The starting design was a 70-residue minibinder set against a FeoA family protein from Paratractidigestivibacter sp.

Target sequence: MAMEAVMGGVVAKPQAQAPATVSGALPLAMLGEDEVATVCRVKGSSELRKHLSDLGLVEGAQVKVISRVDGDVIVNVKGARLALNRAMSSHVMVSL

Starting design: MAASEARKSAAYIRFLRRFKRLVRKLAQLGEDPRSFIFFPFKTPEQQERVLRLLERYLRRLERRRRRRRA

Predicted complex (target, then binder):
């Protein structure tokens, strides 16, 4: 029954692995002031993602939170200060 | 109908005046205002929240200046 699937070189990856030392991805809205993180994913509609990308919020970009109030943030990205409301900062996933 | 729209414009102009004052104070403390980019904060509630965000940052910079005076 599984012979055909093996011929394609398909290997199912376990999802239950959770390394104890990894900083998990979190919304930018939850990052503390003065913390630096790397954007790993931007969620949302294609229009929202394009808008955030135009401002430099793309995979691999470093962001630093310079002010935070209840999920609204001002961040530093590539030398610019971006003010993001909490709806937007929740769509930007970052890793430490 | 037209009077209602004029009042929204006046409220928005008042918000912009407060916003500009905060950005100017940040510039006096060493920020480059040309490096600031803001997403549209469209509702009055969102506008008040961006003002609070800037005020918090301003307070942090002012505390640093006060420590330097010692």
């Amino acid at each position: 029954m599984a012979m055909e699937a093996v011929m394609g070189g398909v290997v199912a990856k376990p999802q239950a692995q959770a390394p104890a030392t990894v900083s998990g991805a979190l919304p930018l809205a939850m990052l503390g002031e003065d913390e630096v993180a790397t954007v790993c994913r931007v969620k949302g509609s294609s229009e929202l993602r394009k808008h955030l990308s135009d401002l430099g919020l793309v995979e691999g970009a470093q962001v630093k939170v310079i002010s935070r109030v209840d999920g609204d943030v001002i961040v530093n990205v590539k030398g610019a200060r971006l003010a993001l409301n909490r709806a937007m900062s929740s769509h930007v996933m970052v890793s430490l | 109908m037209a009077a209602s729209e004029a009042r929204k414009s006046a409220a928005y102009i008042r918000f912009l005046r407060r916003f500009k004052r905060l950005v100017r104070k940040l510039a006096q403390l060493g920020e480059d205002p040309r490096s600031f980019i803001f997403f549209p904060f469209k509702t009055p509630e969102q506008q008040e929240r961006v003002l609070r965000l800037l005020e918090r940052y301003l307070r942090r910079l002012e505390r640093r200046r006060r420590r330097r005076r010692a």

The binder held on in two places. Its strand and the preceding loop ran alongside a target strand, with S35, I37 and F39 making backbone hydrogen bonds to target R81 and A83, and F39 reaching toward the target's helices. Its second helix lay across the target's sheet, placing L53 and Y57 on the stretch from I66 to I74 and arginines near target E33, D34 and D72.

All structures and affinities here were computed, and none was checked by experiment. Each design was made from, and compared with, the best one so far, called the parent sequence.

## Design 1: I37E

Binder I37, in the strand, touched target L55 and paired through its backbone with R81 and A83. With glutamate there, predicted affinity was essentially unchanged, and the parent sequence stayed. E37 kept the pairing and traded target L55 for L82, while binder F41 lost contact with target N85. The backbone seemed to matter more here than a hydrophobic side chain.

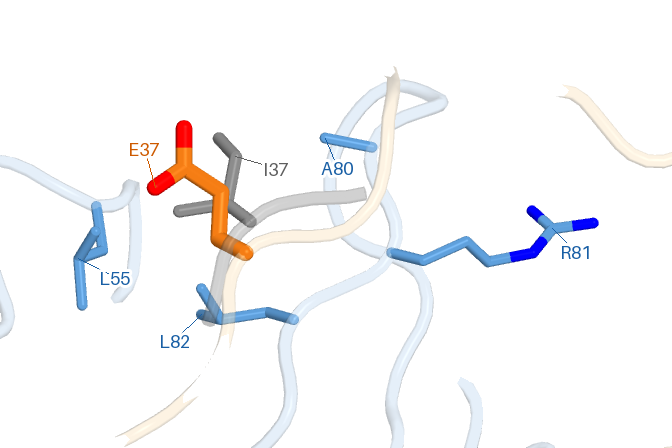
I37E near target L55, A80, R81 and L82, with the old side chain gray, the new one orange and target residues blue. These views use one predicted model apiece and draw its polar contacts as dashes; some don't hold up in repeat predictions, and the text doesn't count them.

## Design 2: F36D

F36, also in the binder's strand, rested against target R81. Predicted affinity fell sharply with aspartate, and the mutation was dropped. No reliable binding mode emerged. A negative charge near arginine looks attractive, but aspartate is a poor strand former and probably could not replace the ring's broad surface.

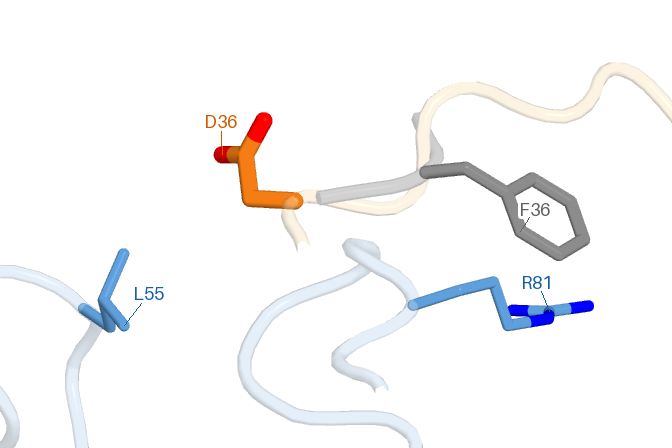
F36D near target L55 and R81, with the variant laid onto the earlier design's pose.

## Design 3: I37S

Serine replaced the binder isoleucine that touched target L55 and paired with R81 and A83. Predicted affinity rose, and this became the parent sequence. S37 kept the backbone bonds and gave up L55 without gaining a contact. Perhaps a small side chain let the two strands settle together more easily.

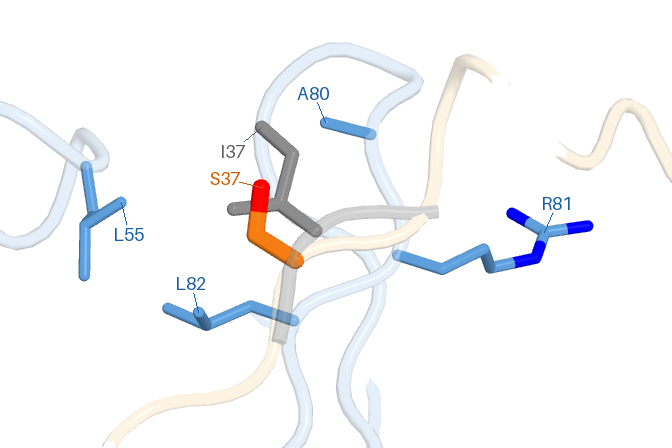
I37S near target L55, A80, R81 and L82.

## Design 4: Y57E

Y57, on the binder's second helix, lay against target I66 and S67. Glutamate brought a steep fall in predicted affinity and was not kept. The complex could not be modelled with confidence. The ring had probably covered the nonpolar I66, a job for which a carboxylate is poorly suited.

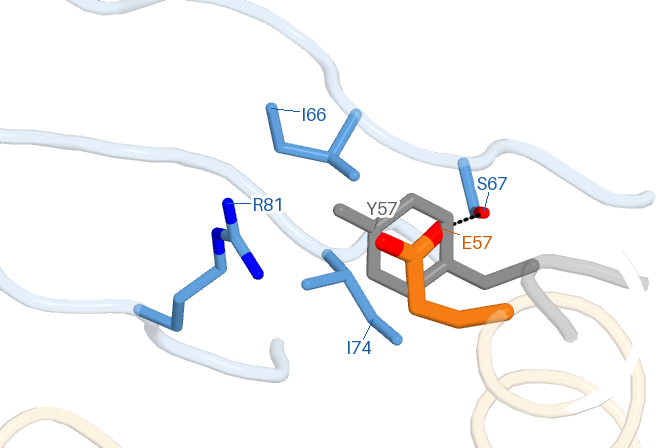
Y57E near target I66, S67, I74 and R81.

## Design 5: L54R

L54, on the same binder helix, only grazed target I74. Predicted affinity nevertheless fell a long way with arginine, so the parent sequence stood. The binder found no convincing placement. So light a contact hardly explains this, though arginine may have put a charge where the helix needed to pack against the target or the binder's own strand.

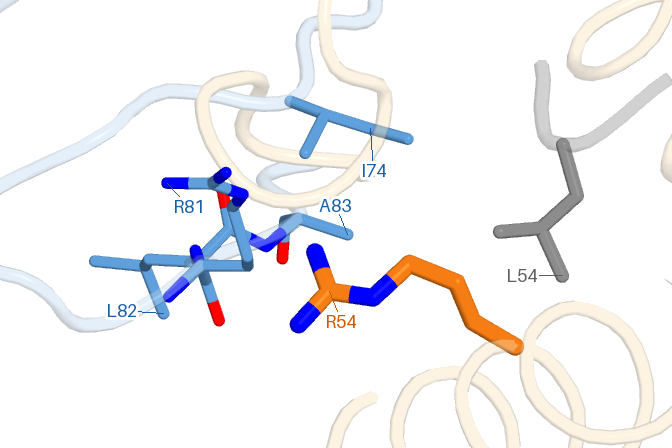
L54R near target I74, R81, L82 and A83, with the variant laid onto the earlier design's pose.

## Design 6: F38I+L54Y

Binder F38 sat against target A83, and L54 brushed target I74. The pair lowered predicted affinity and was set aside. Y54 now leaned on target I74 and A83, I38 scarcely reached A83, and a salt bridge from binder R64 to target D34 disappeared. Tyrosine may have been a poor substitute for the F38 ring over A83, but the two mutations could not be separated.

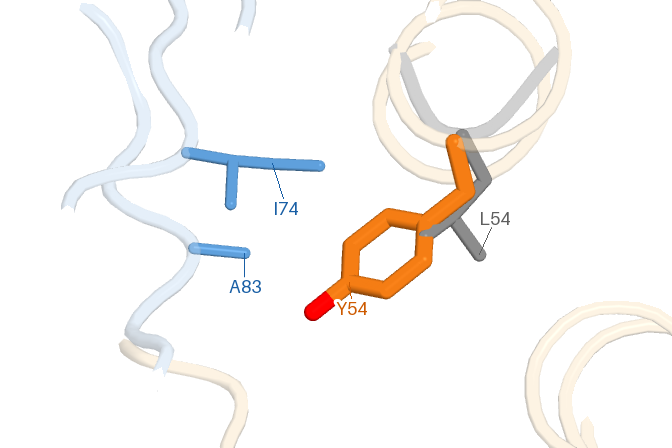
L54Y near target I74 and A83.

## Design 7: E31D+R49N

E31, in a binder loop, formed a salt bridge with target R81. Binder R49, in the second helix, formed one with target D72, though it also lay near the like-charged R86. Predicted affinity fell, and neither mutation was kept. D31 preserved its bridge, whereas N49 hardly reached target D72 or R86. Losing the D72 bridge was the likelier cause, although neither change was tested alone.

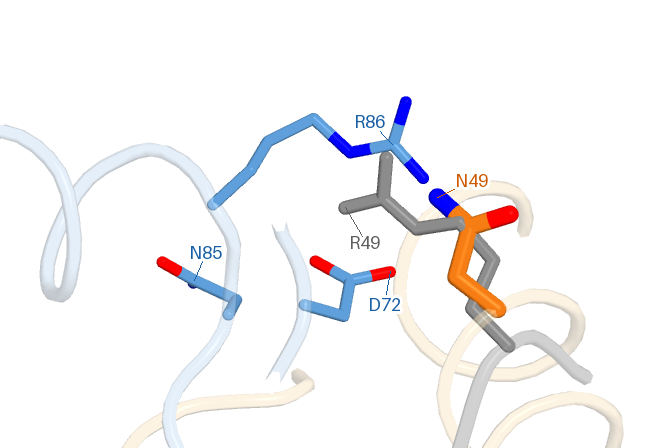
R49N near target D72, N85 and R86.

## Design 8: S35I+L53M

S35, just before the binder's strand, made a backbone bond to target R81. Binder L53 nestled among target S67, R68, V69, D72, V73 and I74, with a hydrogen bond to S67. This combination reduced predicted affinity and was discarded.

M53 lost S67, and the binder's strand appeared to slip out of register: I35 now paired with target A83, S37 lost its bonds to both R81 and A83, and F36 moved from R81 to A83. Either disturbance could have been responsible.

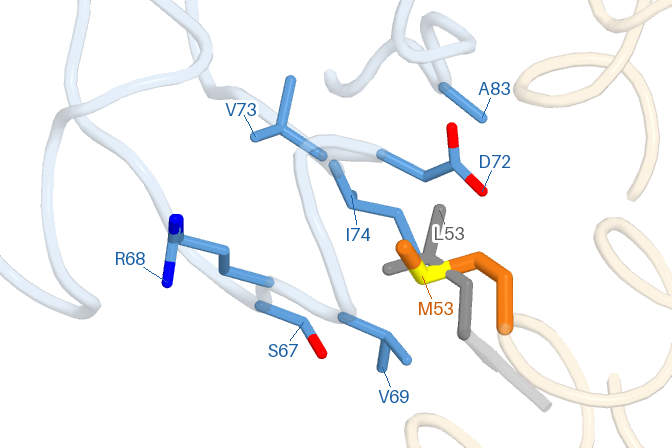
L53M among target S67, R68, V69, D72, V73, I74 and A83.

## Design 9: F38Y+R60K

Binder F38 covered target A83. R60, on the binder's second helix, formed salt bridges with target E33 and D34 and a hydrogen bond to the I66 backbone. Predicted affinity rose, and both mutations entered the parent sequence.

Y38 still covered A83, and K60 kept D34 and I66 but let go of E33. Binder R64 also lost its bridge to target D34. The ring and the positive charge were conserved, but the contacts did not explain the gain or assign it to either mutation.

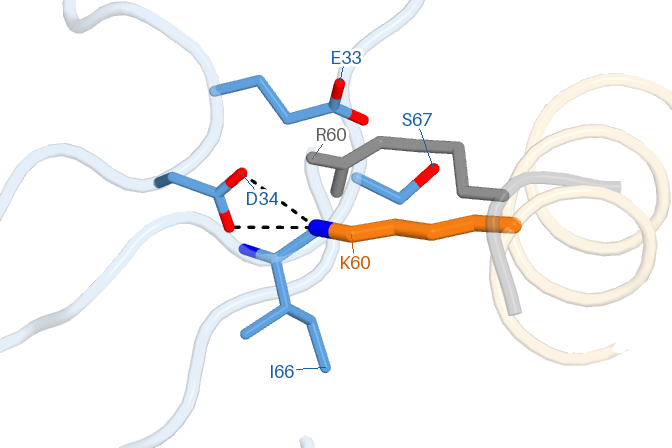
R60K near target E33, D34, I66 and S67.

## Design 10: F39V+F41L+Y57S

In the parent sequence, binder F39 sat among target L48, L52, L55, L84 and M88 and paired with A83 and N85. Binder F41, in the following loop, touched target A83, L84 and N85, while Y57 lay on target I66 and S67. Predicted affinity dropped steeply, and all three mutations were rejected. No trustworthy pose remained. Removing three rings at once probably stripped too much packing from both halves of the interface.

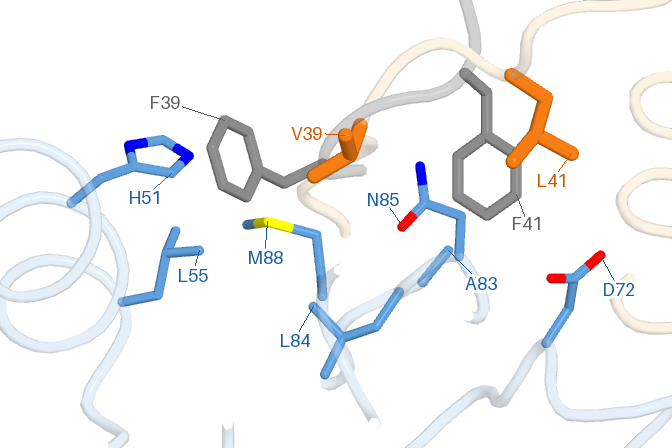
F39V+F41L near target H51, L55, D72, A83, L84, N85 and M88.

## Design 11: L53S+R56Y+Y57W

These mutations lay along one face of the binder's second helix. L53 sat in the target's sheet around V69 and I74, R56 engaged target E33, V69 and the R68 backbone, and Y57 touched target I66 and S67. The result was a large fall in predicted affinity, leaving the parent sequence in place. The binder could not be docked confidently. Lost leucine packing, a lost salt bridge and crowding by tryptophan were all plausible causes.

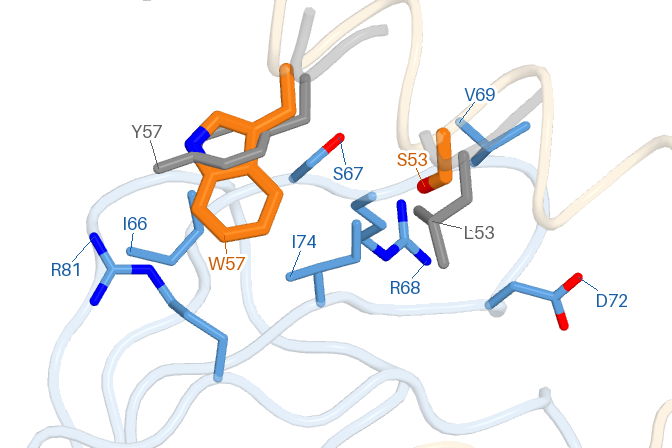
L53S+Y57W near target I66, S67, R68, V69, D72, I74 and R81.

## Design 12: E31D+Y38E+F39V

Binder E31 bridged to target R81, Y38 covered target A83, and F39 reached the target's leucine cluster and M88. Predicted affinity fell heavily, and the design was abandoned.

D31 kept its bridge, but E38 left A83 and barely reached target H51, while V39 retained only target L84 and M88 and lost its backbone bonds. Binder S37 and L53 lost their hydrogen bonds to target A83 and S67, respectively. The strand seemed to have peeled partly away, which a new bridge from binder K60 to target E33 did not offset.

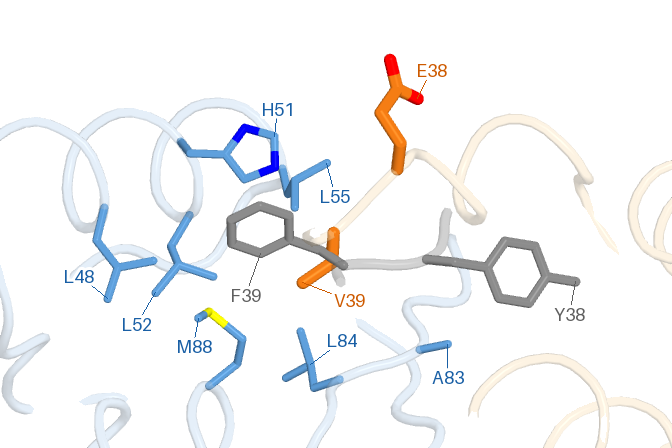
F39V+Y38E near target L48, H51, L52, L55, A83, L84 and M88.

## Design 13: S35D

Binder S35 contributed a backbone bond to target R81. Aspartate sent predicted affinity far down and was not adopted from this design. There was no dependable pose to inspect. Since aspartate can make the same backbone bond, the parent's contacts offered no clear explanation.

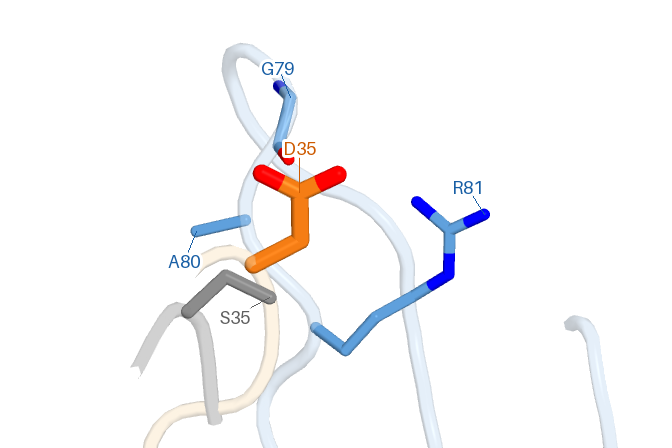
S35D near target G79, A80 and R81.

## Design 14: F39L

Binder F39 lay among target L48, L52, L55, L84 and M88 and paired with A83 and N85. Leucine left predicted affinity about level, so the parent sequence was retained. L39 kept the pairing and touched target H51, L55 and L84. Binder F36 and F41 picked up target I74 and D72, respectively, while S35 lost its bond to target R81. An aromatic ring was apparently dispensable here.

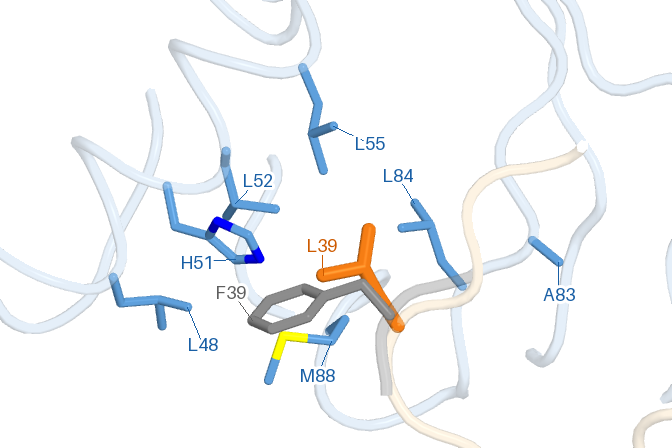
F39L near target L48, H51, L52, L55, A83, L84 and M88.

## Design 15: F39L+P40L+L54R

Binder F39 occupied the target's leucine cluster, P40 touched target N85 and M88 and hydrogen-bonded to N85, and L54 skimmed target I74. Predicted affinity plunged, and nothing was carried forward. The modelling gave no credible complex. F39L alone had been neutral, whereas L54R alone had been very damaging in an earlier parent sequence, making arginine the main suspect without clearing P40L.

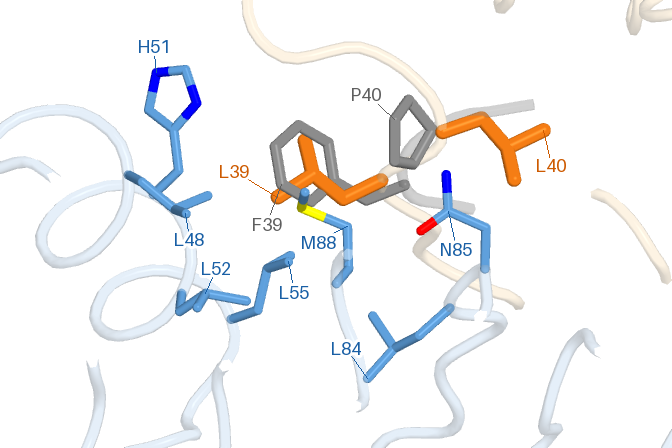
F39L+P40L near target L48, H51, L52, L55, L84, N85 and M88.

## Design 16: S37M

Binder S37 paired through its backbone with target R81 and A83. Methionine caused a large drop in predicted affinity, and serine stayed. M37 made no lasting contact with the target, and binder S35 lost its bond to R81, although F36 gained target I74. Methionine's length may have obstructed the pairing, but isoleucine and glutamate had both fitted, so bulk alone was not the explanation.

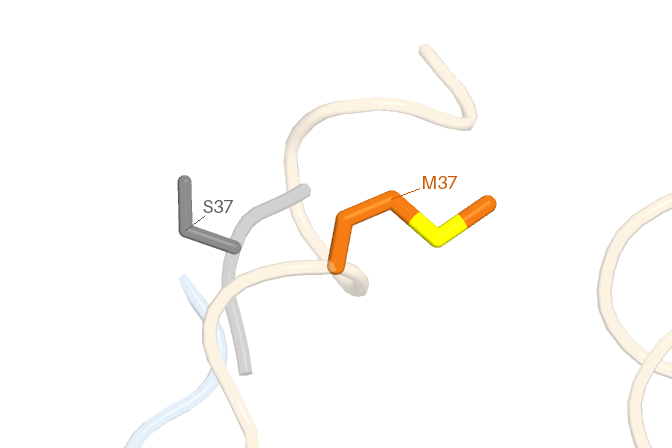
S37M, with the old binder laid onto the new pose and no target residue close enough to be drawn.

## Design 17: S35D+F39E+P40G

Binder S35 paired with target R81, F39 sat among the target's leucines and M88, and P40 lay against target N85 and M88. Predicted affinity rose, and all three mutations passed into the parent sequence.

D35 kept the backbone bond to R81. E39 still paired with target A83 and N85, touched L55, L84 and M88, and added a hydrogen bond to H51. G40 kept its bond to N85 but shed proline's packing. Binder F41 gained target D72 and R56 gained packing against target E33, while Y57 lost target S67.

Glutamate's methylenes could lie on the nonpolar patch while its tip met the histidine, perhaps helped by glycine's flexibility. No single mutation could be credited, and S35D, so costly alone, evidently depended on its companions.

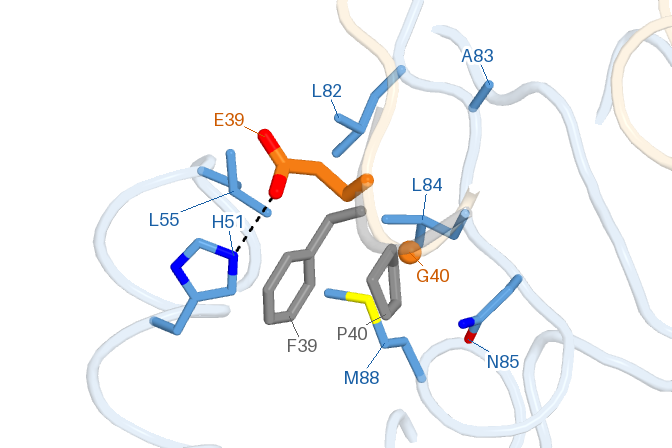
F39E+P40G near target H51, L55, L82, A83, L84, N85 and M88.

## Design 18: V50L

V50, in the binder's second helix, had no consistent contact with the target. Predicted affinity fell sharply with leucine, and the mutation was not kept. No well-defined pose was found. Interface contacts could not account for this, though the larger side chain may have upset the binder's own packing.

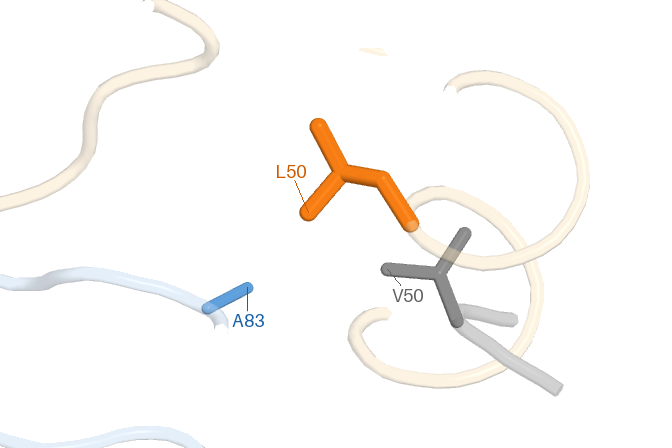
V50L near target A83.

## The best design and what the target wants

Design 17 was the best overall, carrying S35D+I37S+Y38's parent change F38Y+F39E+P40G+R60K relative to the start. Its interface was modelled with confidence, and its predicted affinity was far above that of the starting design.

Final sequence: MAASEARKSAAYIRFLRRFKRLVRKLAQLGEDPRDFSYEGFKTPEQQERVLRLLERYLRKLERRRRRRRA

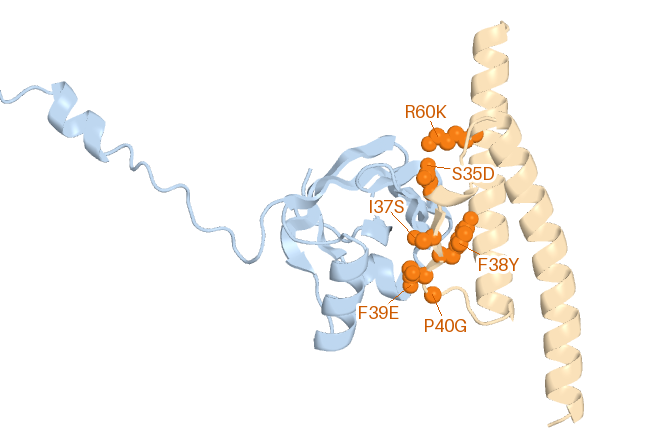
The whole final complex, with the target pale blue, the binder pale orange and side chains that differ from the start as orange spheres.

The predictions favored a binder strand held in register with target R81, A83 and N85 through the backbone of positions 35, 37, 39 and 40. Serine did best at 37, and the favored designs kept rings at 36, 38 and 41, over target R81, A83 and N85. Position 39 accepted phenylalanine or leucine against target L55 and L84, and glutamate reaching target H51 did well in combination with D35 and G40.

On the binder's helix, the predictions favored keeping L53 in the target's sheet and Y57 on target I66, flanked by positive side chains at 49, 56 and 60 facing target D72, E33 and D34. Binder E31 supplied the opposite charge for target R81.

They disfavored acids in place of the rings at binder 36 and 57, methionine at 37, and S35D on its own; valine at 39 appeared only in designs that fared much worse. They also argued against L54R and V50L, at positions that hardly touched the target yet proved costly to change.